# Tuning an antibody against a TIR-like domain protein

The starting design is an antibody Fv whose heavy and light loops rest on a mostly helical surface of its target, a putative nucleotide-binding protein with a TIR-like domain from Roseimaritima ulvae. Every structure and binding verdict here comes from prediction, not measurement.

Target: MPPSVFLTHGRGDDWRHVKAFIENDVGISLRAIELAEQPHGGSAYIGSKFETYAAKCACAVIIMSGDDKAYNPNDTEELRVRENVIHELGYFQACLGADRVILLKETGVNIPSNILGRGYIPYSKGHIAEVDTKLRRELIEIFN

Starting design: VH: EVQLVESGGGLVQPGGSLRLSCAASGFTISSYVMTWVRQAPGKGLEWVSVIFLGGNTYYADSVKGRFTISRHNSKNTLFLQMNSLRAEDTAVYYCARLGRSGAMDVWGQGTTVTVSS VL: DIQMTQSPSSLSASVGDRVTITCRASQSIFKFLNWYQQKPGKAPKLLIFAASSLQTGAPSRFSGSGSGTDFTLTISSLQPEDFATYYCQQGFTFSSFTFGQGTKLEIK

Computed backbone of the complex, before any changes:
Amino acid sequence: MPPSVFLTHGRGDDWRHVKAFIENDVGISLRAIELAEQPHGGSAYIGSKFETYAAKCACAVIIMSGDDKAYNPNDTEELRVRENVIHELGYFQACLGADRVILLKETGVNIPSNILGRGYIPYSKGHIAEVDTKLRRELIEIFN
Amino acid sequence: EVQLVESGGGLVQPGGSLRLSCAASGFTISSYVMTWVRQAPGKGLEWVSVIFLGGNTYYADSVKGRFTISRHNSKNTLFLQMNSLRAEDTAVYYCARLGRSGAMDVWGQGTTVTVSS
Amino acid sequence: DIQMTQSPSSLSASVGDRVTITCRASQSIFKFLNWYQQKPGKAPKLLIFAASSLQTGAPSRFSGSGSGTDFTLTISSLQPEDFATYYCQQGFTFSSFTFGQGTKLEIK
Repeated sequence: MPPSVFLTHGRGDDWRHVKAFIENDVGISLRAIELAEQPHGGSAYIGSKFETYAAKCACAVIIMSGDDKAYNPNDTEELRVRENVIHELGYFQACLGADRVILLKETGVNIPSNILGRGYIPYSKGHIAEVDTKLRRELIEIFN
Repeated sequence: EVQLVESGGGLVQPGGSLRLSCAASGFTISSYVMTWVRQAPGKGLEWVSVIFLGGNTYYADSVKGRFTISRHNSKNTLFLQMNSLRAEDTAVYYCARLGRSGAMDVWGQGTTVTVSS
Repeated sequence: DIQMTQSPSSLSASVGDRVTITCRASQSIFKFLNWYQQKPGKAPKLLIFAASSLQTGAPSRFSGSGSGTDFTLTISSLQPEDFATYYCQQGFTFSSFTFGQGTKLEIK
């Protein structure tokens, strides 16, 4: 049975590229589990569903994209999604160890300093495929 | 029904050791992050230790190097090994399950540890 | 570590009163603030998680609000069974967890 990789996707569609890449282009048989596509209790409490799926994954890939205020400057839900991704990063680092967590960070996105003391794979807004070479290397190192 | 039951508390002299147990029922302990929290007489709650699904552990500075959290998945039981006990370790010790938003959603009834000469 | 400071340390109130308890974090913890109720001789019970979400089985007279560093627990109409000690707890970090010092709510 192929190992599962947890994939977060904040806002936008960058996760679709990353999911396809993980499942088709690494050279190891891997499955990507992302929160929005998996069954959960119909709750706004992403954290509780998150813990359930995290227990099944050997590795986490966290996408930290800029949540652009241009979409909705007064969107309390947009702010909560960003906060949840930061919280998920902290959880996976504690749960799996930092060597099992891969952070893909959009250039210019701020992360709290007590979380950022680890490495990340940068990418330019709208150019998520820039992560591909380094992401493949990291996944092979974790699963080989 | 989800339940946690602590045991193993008692009276011990300074410098002594105790091993606390926390038996879980109604859920699988290996599927959850588990914690210990203590409360000295007349005082507030103090987090002690946490163990994650992959076995990573963290400790409060006050117990680091003296206490060890562990679990035995086939027995569905959490443990706290307490060594080099001090008077300030006197407390009721609770085990708790971590749930949503870093909240402790299930607690045992506690076991009392008294460190006294 | 993130320090959690509750106010007041104790308070007296009558049945039917509206009660407000506050909690301040030493740095932003976003919405990841939880509230517990503890009665004498009993284990704590989770009331509110994620600042404002009511735990299953908790009475609807309890509500929570706030984000960032400042948080509030409100009891809309105090009942005899609400006399207890209340704790806030930051759930933002996973390598340490910090409780406030507690707020004792006593009957007047």

Numbering is sequential along each chain. Binder residues are marked heavy or light, and all others belong to the target. Light Phe30, Phe32, Phe92 and Phe94 cover the target helix from Glu83 to Tyr91. Heavy Phe52 continues along it to Cys95, while heavy Arg100 leans on the target's Tyr45.

## 1. Light F94V

Is light F94V better, worse or a tie? Far worse, by prediction. Light Phe94 lies across His87, Gly90 and Tyr91, and with valine no reliable pose emerges. Glycine leaves a hollow on a helix, which a ring probably fills better than a short branch.

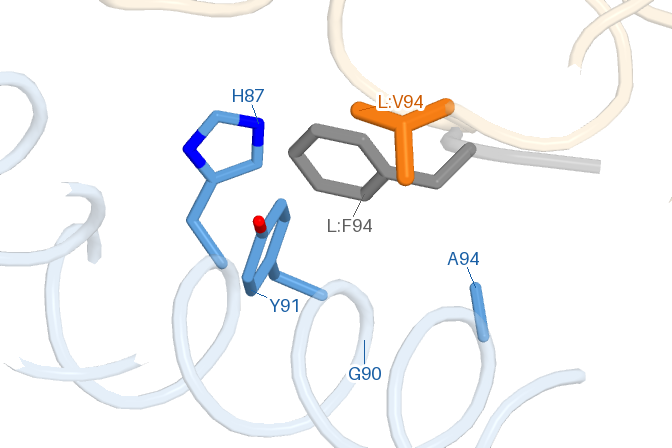
Light F94V on the earlier pose, with the old side chain gray, the new orange, and target His87, Gly90, Tyr91 and Ala94 blue. Each close-up shows one of several predicted models, with close polar atoms joined by dashes; the description keeps to bonds found in a majority of the models.

## 2. Heavy N56Q and light F32Y

If we introduce heavy N56Q and light F32Y, should the binder improve? No, expect a steep decline. Heavy Asn56 hydrogen-bonds to the backbone of Ala94, and light Phe32 rests against Glu83 and His87. The variant has no dependable placement, and this trial alone cannot divide the blame.

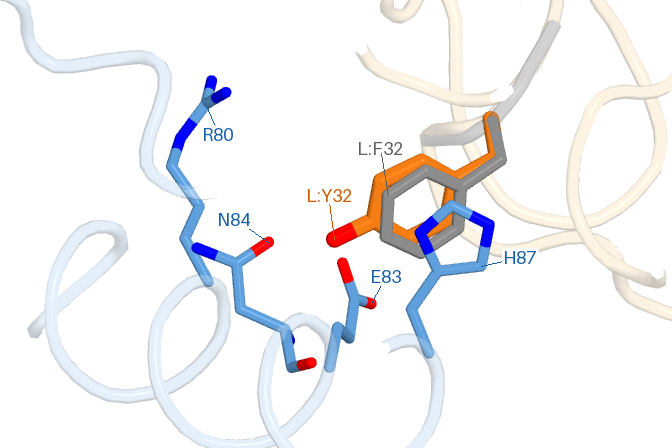
Light F32Y on the earlier pose, beside target Arg80, Glu83, Asn84 and His87.

## 3. Light F32Y

What impact does light F32Y alone have on predicted binding? Negligible, most likely. The ring keeps His87 but gives up Glu83. Since the hydroxyl is tolerated, the previous decline points to heavy N56Q, alone or in combination; glutamine may overshoot the backbone bond.

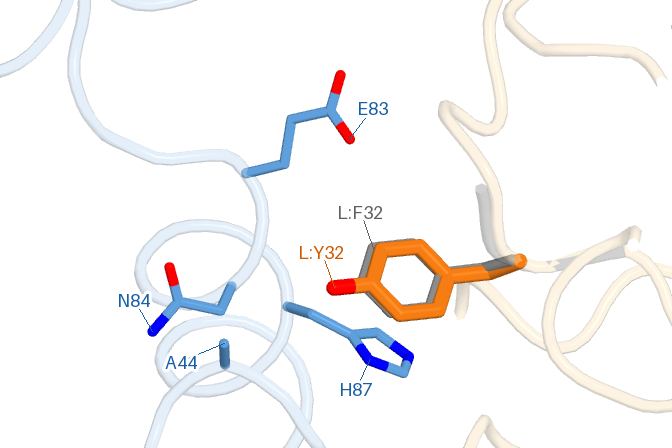
Light F32Y beside target Ala44, Glu83, Asn84 and His87.

## 4. Heavy R100P and light F94I

Should heavy R100P with light F94I be avoided? Yes, predicted binding drops. The antibody sits differently: the proline only grazes Gly97 and Asp99 instead of meeting Tyr45, and the isoleucine leaves the Gly90 patch to brush the target's Cys95, Leu96 and Arg100. Either change could be responsible.

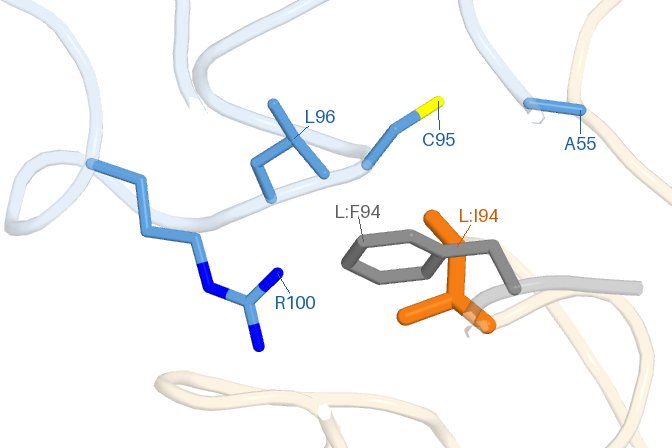
Light F94I near target Cys95, Leu96 and Arg100, with the old binder laid onto the new pose.

## 5. Heavy V33M

Does heavy V33M make a stronger binder, a weaker one, or no difference? A weaker one, as modelled. Heavy Val33 touches Tyr91, whereas methionine meets Cys95 in a shifted pose, and light Lys31 loses its hydrogen bond to Asn84. The longer side chain may not fit the original seat.

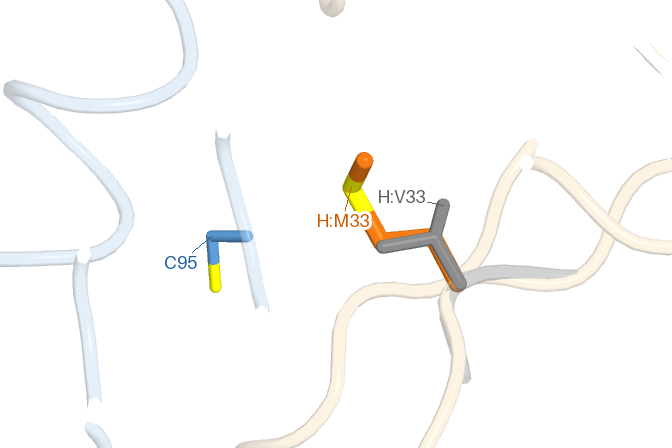
Heavy V33M near target Cys95, with the old binder laid onto the new pose.

## 6. Heavy F52H

Would you call heavy F52H better, worse or even? The prediction is far worse. Heavy Phe52 nestles against Tyr91, Ala94 and Cys95, and the histidine variant finds no convincing pose. A smaller, more polar ring probably suits this hydrophobic patch poorly.

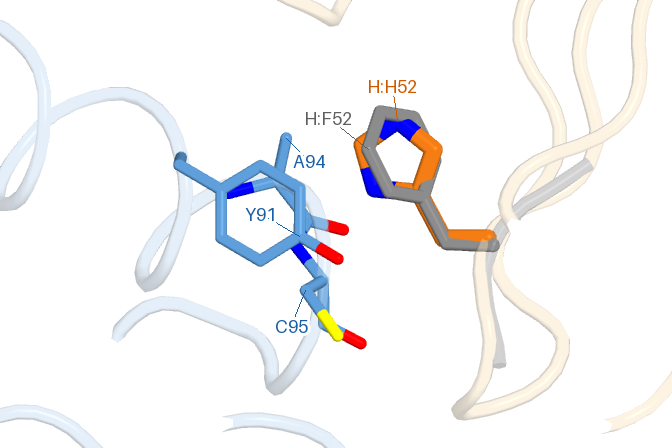
Heavy F52H on the earlier pose, beside target Tyr91, Ala94 and Cys95.

## 7. Heavy R100H and light F30N

Should we expect a gain from heavy R100H with light F30N? No, expect a large loss. Heavy Arg100 contacts Tyr45, and light Phe30 covers Glu83 and Ile86. Both replacements are shorter and may bury less surface, but the variant cannot be placed reliably, and neither change is isolated.

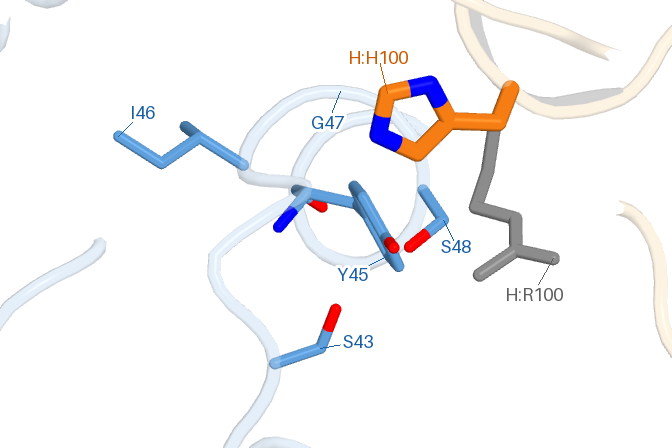
Heavy R100H on the earlier pose, near target Tyr45, Ile46 and Gly47.

## 8. Light K31R

How does light K31R affect predicted binding? Positively, most likely. Light Lys31 hydrogen-bonds to Asn84 near the like-charged Arg80. Arginine keeps that bond, lies against Arg80 and adds a salt bridge to Glu83. Its broad, flat tip seems to gain enough to offset the repulsion. This variant replaces the start as the working design.

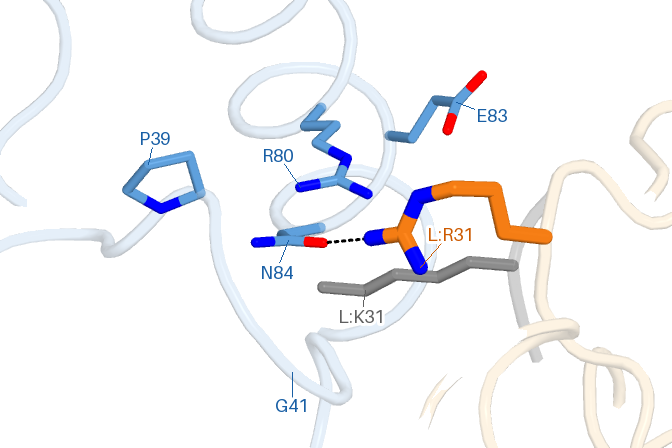
Light K31R among target Arg80, Glu83 and Asn84.

## 9. Light F32G and G91F

Do light F32G and G91F together leave binding stronger, weaker or unchanged? Much weaker, by prediction, with no settled pose. The first removes the ring against Glu83 and His87. The second adds bulk where the backbone of light Gly91 hydrogen-bonds to His87. A cavity, crowding or both could explain it.

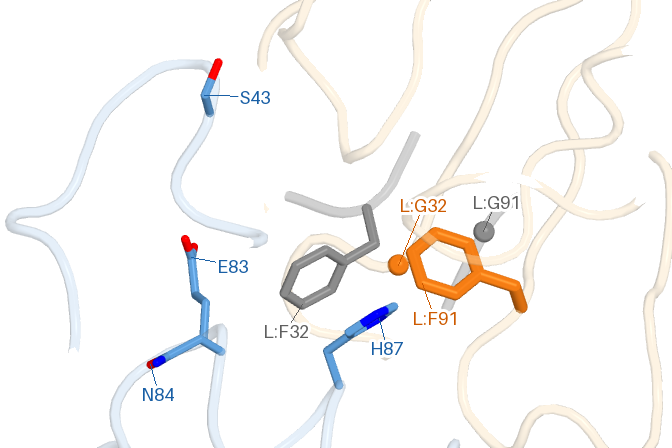
Light F32G and G91F near target Glu83, Asn84 and His87.

## 10. Heavy L53P and G99R

Is heavy L53P with heavy G99R better, worse or a tie? Better, as computed. Heavy Gly99 hardly reaches Tyr45, but arginine hydrogen-bonds to the backbones of Ile46 and Gly47, lies along Ile46 and forms a salt bridge with Glu51. Neighbouring heavy Arg100 gains contacts with Phe50, Glu51 and Glu88. Heavy Pro53 keeps the leucine's contact with Ala55 and drops Glu51.

The new arginine looks the likelier cause, though neither change is tested alone. Both enter the working design.

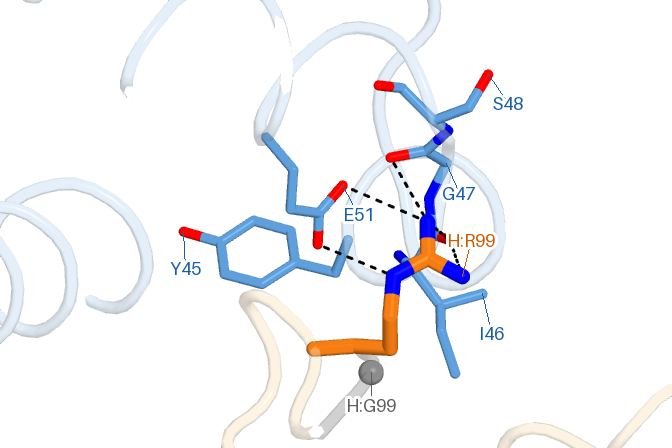
Heavy G99R beside target Tyr45, Ile46, Gly47 and Glu51.

## 11. Light F92L

Is light F92L a change to avoid? Yes, modelled binding falls sharply. Light Phe92 presses on Ile86 while its backbone hydrogen-bonds to His87. With leucine the antibody adopts another pose, and that backbone bonds to the target's Arg100 instead. The ring probably helps anchor the loop.

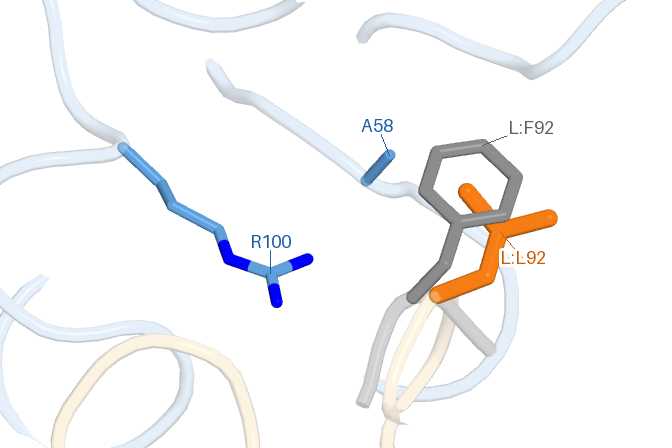
Light F92L near target Ala58 and Arg100, with the old binder laid onto the new pose.

## 12. Light R31N

Would light R31N improve the binder? No, expect a severe decline. Light Arg31 engages Arg80, Glu83 and Asn84, while asparagine holds no lasting contact, presumably for want of reach and charge. The losses spread: light Phe30 leaves Ile86, light Phe32 leaves Tyr45, and heavy Asn56 loses a bond to the Cys95 backbone.

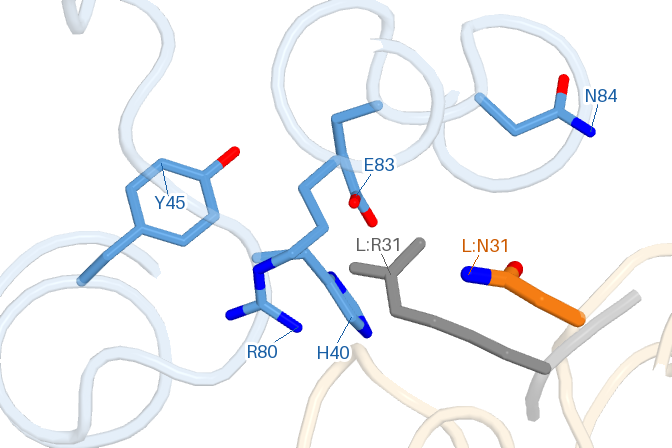
Light R31N near target Tyr45, Arg80, Glu83 and Asn84.

## 13. Heavy R100K

How would you describe the effect of heavy R100K on predicted binding? Probably negligible. Lysine preserves the contacts with Tyr45, Phe50 and Glu51 and the salt bridge to Glu88. It trades hydrogen bonds to Asn84 and His87 for one to Tyr45, which heavy Ser101 and light Phe32 no longer pack against. A long, positive side chain appears sufficient, and the working design keeps arginine.

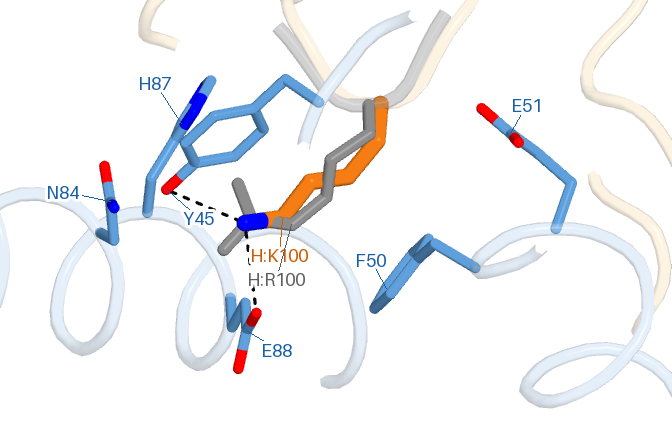
Heavy R100K among target Tyr45, Phe50, Glu51 and Glu88.

## 14. Light R31K and F32V

Where does light R31K with light F32V belong: stronger, weaker or unchanged? Much weaker, the prediction says. Lysine touches Glu83 without the salt bridge or the Asn84 bond, and valine keeps only His87, losing Tyr45 and Glu83. Light Gly91, heavy Arg99 and heavy Arg100 also shed contacts. Undoing the earlier gain probably costs something, and losing the ring may add to it.

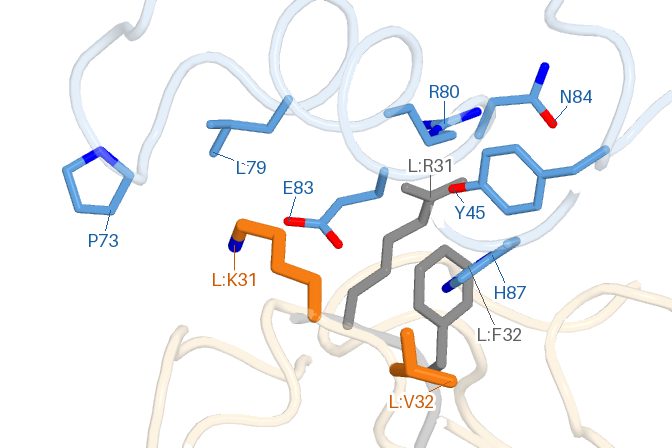
Light R31K and F32V near target Tyr45, Glu83, Asn84 and His87.

## What this target wants

The best design carries light K31R with heavy L53P and G99R. It is predicted to bind better than the start, with moderate confidence in its modelled interface.

Final design: VH: EVQLVESGGGLVQPGGSLRLSCAASGFTISSYVMTWVRQAPGKGLEWVSVIFPGGNTYYADSVKGRFTISRHNSKNTLFLQMNSLRAEDTAVYYCARLRRSGAMDVWGQGTTVTVSS VL: DIQMTQSPSSLSASVGDRVTITCRASQSIFRFLNWYQQKPGKAPKLLIFAASSLQTGAPSRFSGSGSGTDFTLTISSLQPEDFATYYCQQGFTFSSFTFGQGTKLEIK

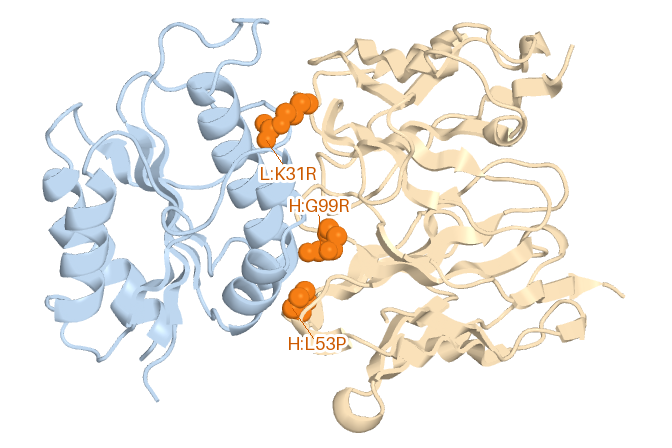
The final complex, with the target pale blue, the binder pale orange and the changed side chains as orange spheres.

The predictions favor aromatic rings along the target helix from Glu83 to Cys95: phenylalanine at light 92, light 94 and heavy 52, and phenylalanine or tyrosine at light 32. They also favor long, positive side chains facing the target's glutamates: arginine at light 31 for Glu83, arginine or lysine at heavy 100 for Glu88, and arginine at heavy 99, tested only with heavy Pro53, for Glu51.

They argue against shrinking those rings, shortening light 31 or lengthening heavy Val33. Less directly, they support keeping light Phe30 over Ile86, and heavy Asn56 and light Gly91 for their hydrogen bonds.